# A nanobody on the surface of holo-[acyl-carrier-protein] synthase

The surface covered in this study belonged to a bacterial holo-[acyl-carrier-protein] synthase, the enzyme that attaches a phosphopantetheine arm to acyl carrier protein. It comprised several strands, a short loop leading into an alanine-rich helix, and the edges of neighbouring helices. The binder was a nanobody of 114 residues.

Target sequence: MIIGLGIDIVEIARLRATLQRSGQRFLDYVFTPAEQSAAPESERQRYAYFAARWAAKEALSKALGCGIGAKCAFKEIEVQNNELGKPDLALSGQAAATAAELGIKRLHLSLSHERDYACAVTIAEN

Starting nanobody: QVQLQESGGGLVQAGGSLRLSCAASGSTSSIKSMGWYRQAPGKQREFVAISYKGKNYYAGSVKGRFTISRDNAKNTVYLQMNSLEPEDTAVYYCNVATEDGFYWGQGTQVTVSA

Here is the predicted structure of the unmutated complex.
């Protein structure tokens, strides 16, 4: 049974502006070291990469029904790619506890982006 | 930087038990949570159990059969797996969350035969 669904859309230019304003502090607030290490070298691809993962974390928090905050923090969510490049979610800390309390057994993630936008959808199943 | 060493996997008959352990070393003072995930052939990696802020949380499929415990002095997390079923066959991964992010072990194979 689907017990949660979340969607989020991030304008890539807005991510770029936030990064220009806040620099490494923004990256460290939202993204794990592994996510930062795996980012593409190309600046344009890098902004899209981070925008998609930002959207993924927002979408996940909406699927949990709580938003980003005390029950689900950005750094408690990690977006990972498998060998085929398919993105997947891992939760830890309070975010994992929140998901367990809701009876969630599986999380599904899909990412997409165009020139100007990145988006993410998360489905939570029991 | 945290390094994880998993052990305790193996082959067991249905109804049997195994105990997994995962020792963390390195920069362990910032560890917030320790837990376990698993990945069965052809399936996505799934949550199994987590120890966080003195509480233990379990996936519904293992609740009542698996017990997570944590020895903070040794920075070690354990997973006692009882009443094992063939559906529990998977690679089990240790997961540790710190202030800086996530760390994963190499995985240990658990195989449950009918």
């Amino acid at each position: 049974m689907i017990i949660g669904l979340g969607i989020d859309i991030v304008e890539i230019a807005r991510l770029r502006a936030t990064l220009q304003r806040s620099g490494q502090r923004f990256l460290d607030y939202v993204f794990t070291p592994a996510e930062q290490s795996a980012a593409p070298e190309s600046e344009r691809q890098r902004y899209a990469y981070f925008a998609a993962r930002w959207a993924a974390k927002e979408a996940l928090s909406k699927a949990l029904g709580c938003g980003i905050g005390a029950k689900c923090a950005f750094k408690e969510i990690e977006v990972q790619n498998n060998e085929l490049g398919k993105p997947d979610l891992a939760l830890s800390g309070q975010a994992a506890a929140t998901a367990a309390e809701l009876g969630i057994k599986r999380l599904h993630l899909s990412l997409s982006h165009e020139r100007d936008y990145a988006c993410a959808v998360t489905i939570a199943e029991n | 930087q945290v390094q994880l060493q998993e052990s305790g996997g193996g082959l067991v008959q249905a109804g049997g038990s195994l105990r997994l352990s995962c020792a963390a070393s390195g920069s362990t003072s910032s560890i917030k949570s320790m837990g376990w995930y698993r990945q069965a052939p052809g399936k996505q990696r799934e949550f199994v159990a987590i120890s966080y802020k003195g509480k233990n949380y379990y996936a519904g499929s293992v609740k009542g059969r698996f017990t997570i415990s944590r020895d903070n002095a040794k920075n070690t997390v354990y997973l006692q797996m009882n009443s094992l079923e063939p559906e529990d066959t998977a690679v089990y991964y240790c997961n540790v969350a710190t202030e800086d992010g996530f760390y994963w072990g190499q995985g240990t194979q658990v195989t449950v035969s009918a």

Every structure and binding outcome here was computed, and none was checked by experiment. Residues are numbered sequentially along each chain, without an antibody numbering scheme. Each variant was built on and compared with the template, meaning the best design up to that point.

## CDR3 and the target's Ser92

On the matter of A97D+F102I, predicted binding improved greatly. The starting nanobody had no reliable placement on the target, whereas this variant settled into one. In CDR3, the new Asp97 lay against the target's Ser92 and Gly93, and Ile102 against its Glu76 and Ser92. Asp97 also sat near the like charge of Glu76, a possible cost that did not prevent the gain. A small polar group and a compact hydrophobic one may have suited this loop, but their contributions could not be separated. The variant became the template.

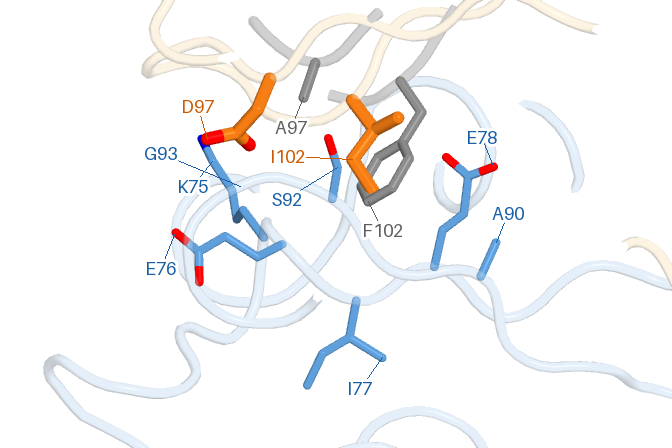
A97D+F102I near the target's Glu76, Ser92 and Gly93, with old side chains in gray, new ones in orange and target residues in blue. Each close-up shows one of several predicted models, with close polar atoms joined by dashes; the discussion ignores those that don't recur across predictions.

## CDR2 and the alanine-rich helix

The predicted effect of Y52W on binding was strongly negative. Tyr52 of CDR2 had rested on the target's Gly93, Gln94 and Ala97 and formed a hydrogen bond with Gln94. With tryptophan, the model no longer placed the nanobody with confidence. The larger ring may have been hard to accommodate in this template, which was retained.

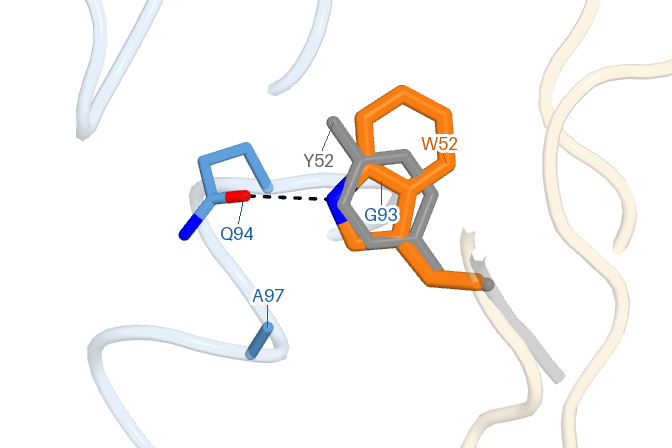
Y52W beside the target's Gly93, Gln94 and Ala97.

The Y52L variant was predicted to bind the target better. Leu52 touched only the target's Gln94 and could not make the tyrosine's hydrogen bond. The binder's Ser33 also lost a hydrogen bond to the target's Ser92, while framework Phe47 gained contact with the target's Ala100. A smaller side chain perhaps let the framework settle closer to the helix. Leu52 was carried forward.

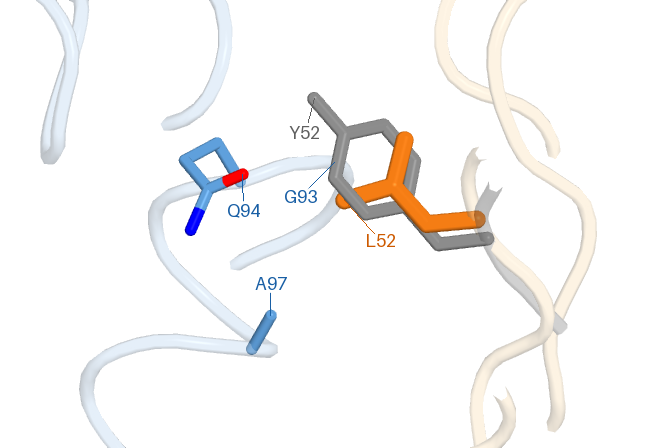
Y52L with the target's Gly93, Gln94 and Ala97.

With I50Q+N95F+D100K, the modelled hold on the target was much looser. Ile50 of CDR2 had packed against the target's Ser92 and Gly93. In CDR3, Asn95 had grazed the target's Leu91 and Ser92, and Asp100 the region around Pro33 and Lys75. The variant had no dependable binding position. Added polarity, added bulk or the charge reversal could each have been responsible, and all were discarded.

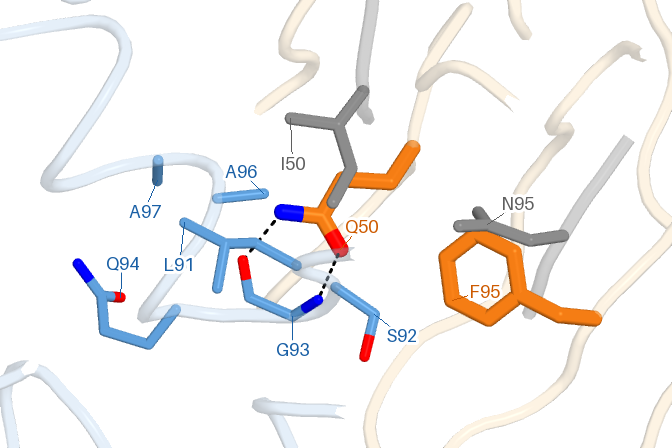
I50Q and N95F near the target's Leu91, Ser92, Gly93 and Gln94.

As for Y57R, predicted binding suffered severely. Tyr57 of CDR2 had lain across Ala97, Ala100 and Glu101 of the target helix, where the short alanines offered a natural bed for a flat ring. Arginine might in principle have paired with Glu101, but no convincing complex emerged. The ring's packing was probably worth more than that possible salt bridge, and tyrosine stayed.

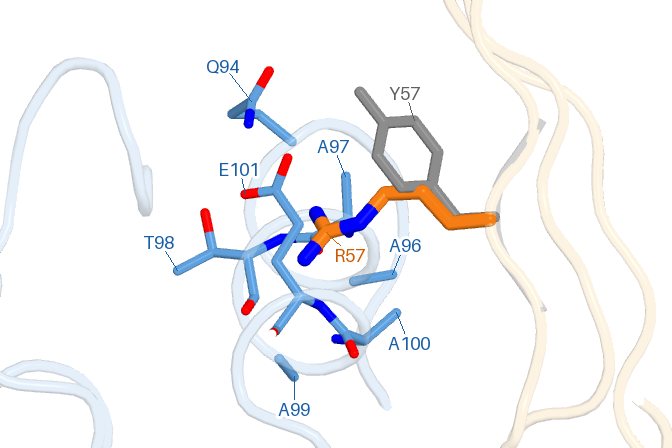
Y57R laid onto the template's pose, beside the target's Ala97, Ala100 and Glu101.

The computed effect of L52F on binding was essentially neutral. Phe52 reached the target's Gly93 as well as Gln94, and the binder's Ser33 recovered its hydrogen bond to the target's Ser92. These added contacts brought no evident advantage, so the template kept leucine.

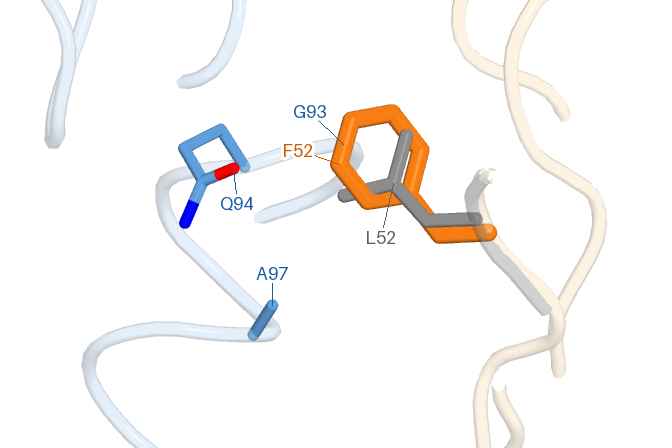
L52F against the target's Gly93, Gln94 and Ala97.

## The CDR3 flank and the Gly93 loop

The G101Y variant was predicted to bind far more weakly. Gly101 of CDR3 had only brushed the target's Thr32, Pro33 and Lys75, yet its replacement left the nanobody's position uncertain. Glycine needs little room and permits backbone angles that other residues resist, and either property may have mattered here. The change was dropped.

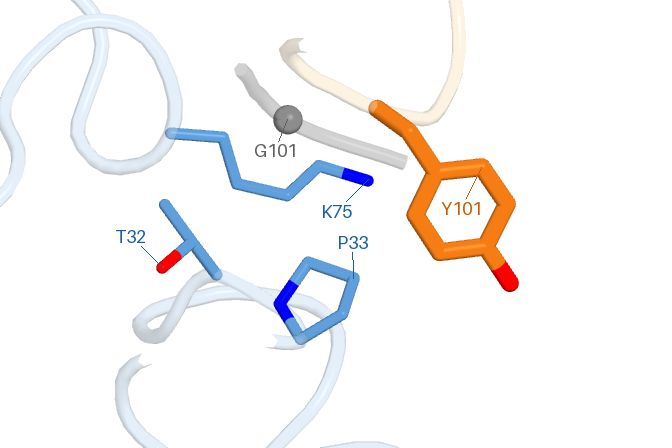
G101Y near the target's Thr32, Pro33 and Lys75.

Under S33T+D97A, the expected hold loosened sharply. Ser33 of CDR1 had formed a hydrogen bond with the backbone of the target's Gly93, whereas Thr33 scarcely reached that loop. Ala97 removed the like-charge pairing with the target's Glu76 and kept contact with Ser92, but not Gly93.

The nanobody also shifted. Its Tyr37 lost packing and a hydrogen bond at the target's Leu91, and its Ile50 left Ser92, while framework residues 44, 46 and 47 gained contacts at the target's Lys105 and His108. A weaker grip on the Gly93 loop was a plausible cause, though neither change was tested alone. The template stood.

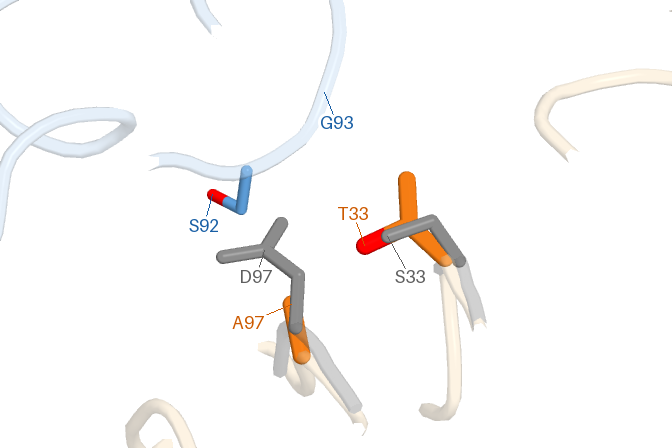
S33T+D97A at the target's Ser92 and Gly93, with the old binder laid onto the new pose.

In the case of G101Y+Y103I, predicted binding suffered heavily. This time the nanobody could be placed, but Tyr101 only grazed the target's Lys75. Ile103 made no consistent contact, where tyrosine had lightly touched the target's Pro33, and the binder's Ile50 lost its packing on Ser92. The added ring thus gained almost no interface, and neither change was kept.

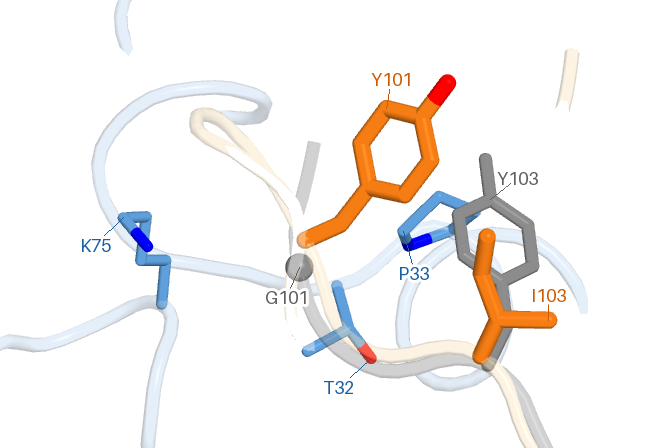
G101Y+Y103I beside the target's Thr32, Pro33 and Lys75.

## Gln94 and the neighbouring strands

The predicted effect of L52W+Y58F+Y103R on binding was strongly positive. Trp52 covered the target's Gly93 and Gln94 and formed a hydrogen bond with Gln94, which leucine could not do. Phe58 and Arg103 made no lasting target contact, and the tyrosines they replaced had made only faint ones, with the target's Ala100 and Pro33 respectively.

The nanobody moved, giving up the contacts of its Tyr37 with the target's Leu91 and of its Ile50 with Ser92. Its Gln44 now packed against the target's His108, and its Glu46 against Lys105 and Arg106. A similar shift had accompanied the predicted loss with S33T+D97A, so the movement alone did not explain the gain. Since tryptophan had also fared badly as a single change, its value appeared to depend on its surroundings. All three changes entered the template together.

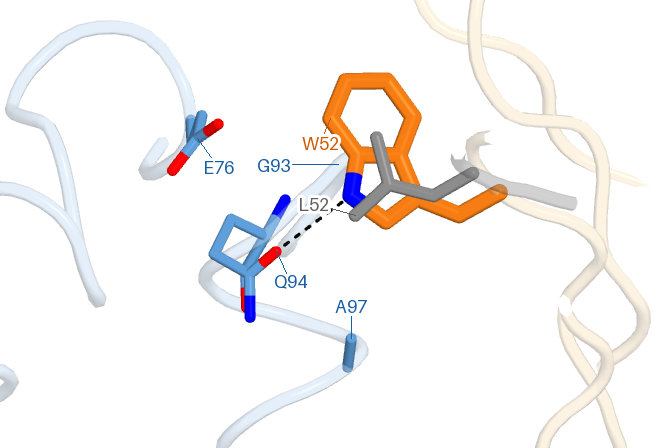
L52W with the target's Glu76, Gly93, Gln94 and Ala97.

The I102V variant was predicted to bind much worse. In the template, Ile102 made backbone hydrogen bonds with the target's Glu78 and Gln80 and packed against Glu78, Ala90, Leu91 and Ser92. Valine preserved the hydrogen bonds but packed only against Ala90. Being one carbon shorter, it apparently left this patch underfilled, and isoleucine was retained.

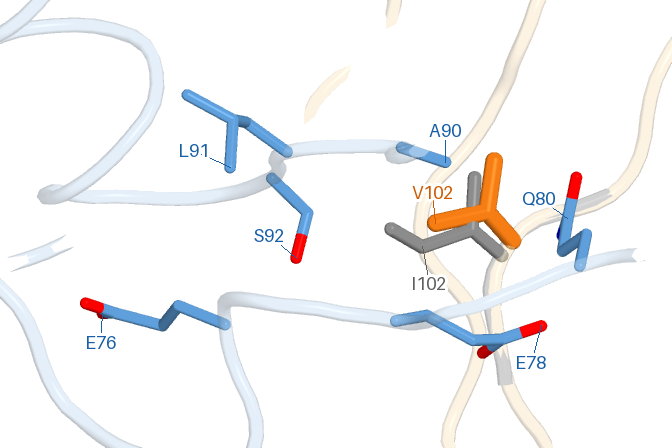
I102V among the target's Glu78, Gln80, Ala90, Leu91 and Ser92.

## Across the helix face and the CDR loops

With Y57D+G101E, the computed hold was far looser. Tyr57 had covered the target's Ala97, Ala100 and Glu101, and the binder's Gly101 had lain just within reach of the target's Thr32 and Glu78. The variant had no well-defined position. Each change introduced an acid near a target glutamate, so repulsion may have compounded the loss of the ring and the glycine. Both were rejected.

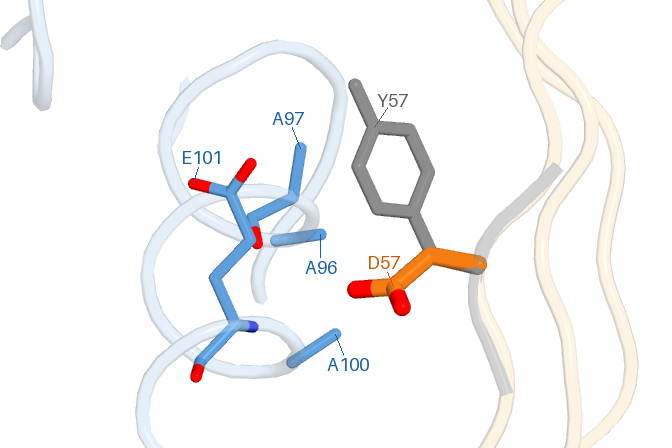
Y57D laid onto the template's pose, by the target's Ala97, Ala100 and Glu101.

On the matter of W52G+D100A, predicted binding fell steeply, and the nanobody could not be reliably placed. Glycine removed the side chain that had packed on the target's Gly93 and Gln94 and bonded to the latter. Asp100 had formed a backbone-to-backbone hydrogen bond with the target's Ala34, which alanine could in principle also make. The missing ring was therefore the likelier cause, although the pair did not prove it. The template was unchanged.

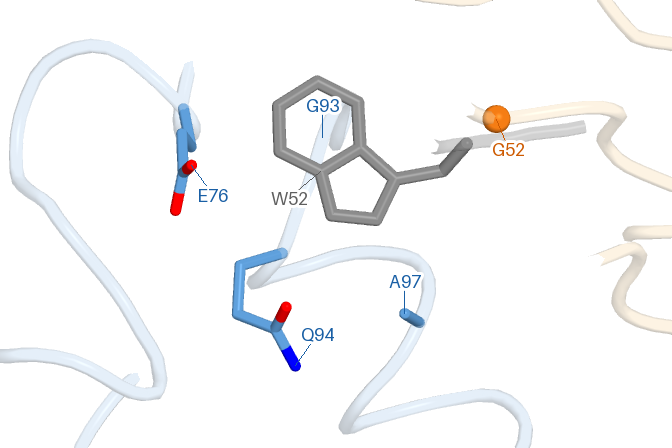
W52G laid onto the template's pose, near the target's Gly93, Gln94 and Ala97.

The modelled effect of Y57P+G101S+I102V was strongly negative, with no trustworthy complex. The variant removed the ring from the target helix, replaced the glycine near the target's Thr32 and Glu78, and shortened the side chain over the strands. I102V alone had already caused a large predicted loss, so little could be learned about the other two. None was adopted.

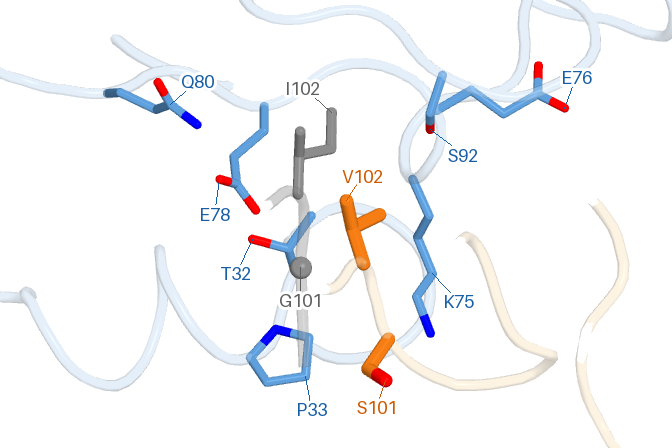
G101S and I102V near the target's Thr32, Glu78, Gln80 and Ser92.

The S33L variant was expected to bind far less well. Ser33 had formed a hydrogen bond with the backbone of the target's Gly93, and with leucine no clear binding position remained. Leucine lacked the hydroxyl and added bulk. Together with the threonine variant, this suggested a close fit with little room beyond serine, which was kept.

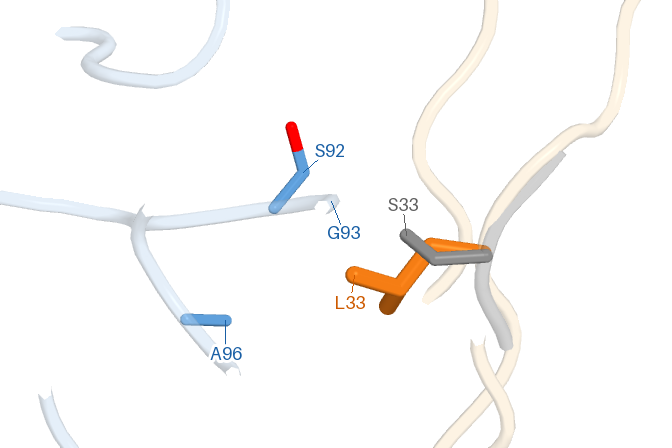
S33L laid onto the template's pose, beside the target's Ser92, Gly93 and Ala96.

Under Y57P+D100T, the predicted hold became much looser, and the placement was again unresolved. Proline could not reproduce the tyrosine's broad contact with the target's Ala97, Ala100 and Glu101, and it would also restrict the backbone. Thr100 may have disturbed the CDR3 segment that had bonded to the target's Ala34. Their effects were inseparable, and both were set aside.

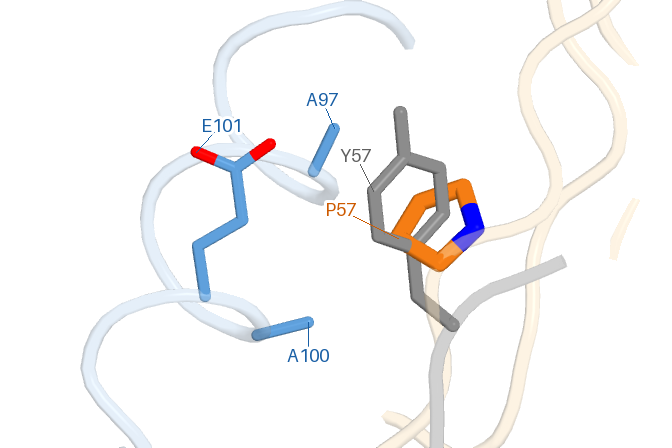
Y57P facing the target's Ala97, Ala100 and Glu101.

As for I102R, predicted binding suffered greatly. The packing of Ile102 on the target's Glu78, Ala90, Leu91 and Ser92 gave way to no credible arrangement, despite nearby glutamates that might have attracted arginine. As with valine, the result suggested that this patch needed a well-fitted nonpolar side chain. Isoleucine remained.

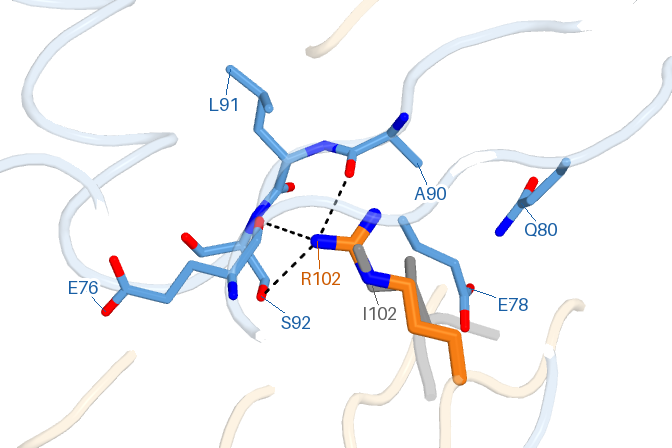
I102R near the target's Glu76, Glu78, Ala90, Leu91 and Ser92.

## The interface as a whole

The best design was the template obtained with L52W+Y58F+Y103R, which differed from the start by Y52W+Y58F+A97D+F102I+Y103R. Its modelled interface was well defined, and it was predicted to bind far better than the starting nanobody.

Final nanobody: QVQLQESGGGLVQAGGSLRLSCAASGSTSSIKSMGWYRQAPGKQREFVAISWKGKNYFAGSVKGRFTISRDNAKNTVYLQMNSLEPEDTAVYYCNVDTEDGIRWGQGTQVTVSA

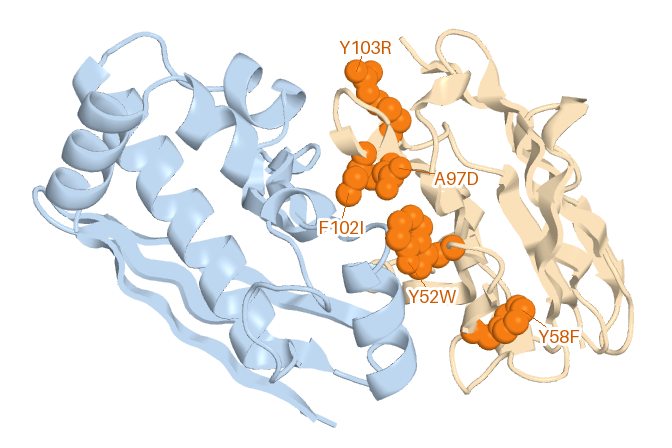
The final complex, with the target in pale blue, the binder in pale orange and side chains that differ from the start as orange spheres.

The predictions favored a binder that fitted closely around the target's Ser92 to Gln94 segment. Ser33 supplied a small hydroxyl for the Gly93 backbone, and Asp97 a short polar group that bonded to Ser92. Position 52 carried a large ring with a hydrogen bond to Gln94, although tryptophan was favored only alongside Phe58 and Arg103. On either side, Tyr57 spread over the target's helical alanines and Ile102 filled the patch by Ala90 and Leu91. Glycine at 101 was preferred in every comparison.

Other contacts completed the modelled interface. The backbone of Asp100 bonded to the target's Ala34, and framework Trp104 to its Gln80. The binder's Gln44, Glu46, Phe47 and Ala59 met the target strand bearing Lys105, Arg106 and His108, with a salt bridge from Glu46 to Arg106. These framework positions and Ala59 were never varied.

The predictions argued against bulk at binder positions 33 and 101, against removing the side chain at 52 or the ring at 57, and against shortening Ile102. Above all, they disfavored trading a fitted ring or hydrophobic side chain for arginine simply because a target glutamate lay nearby.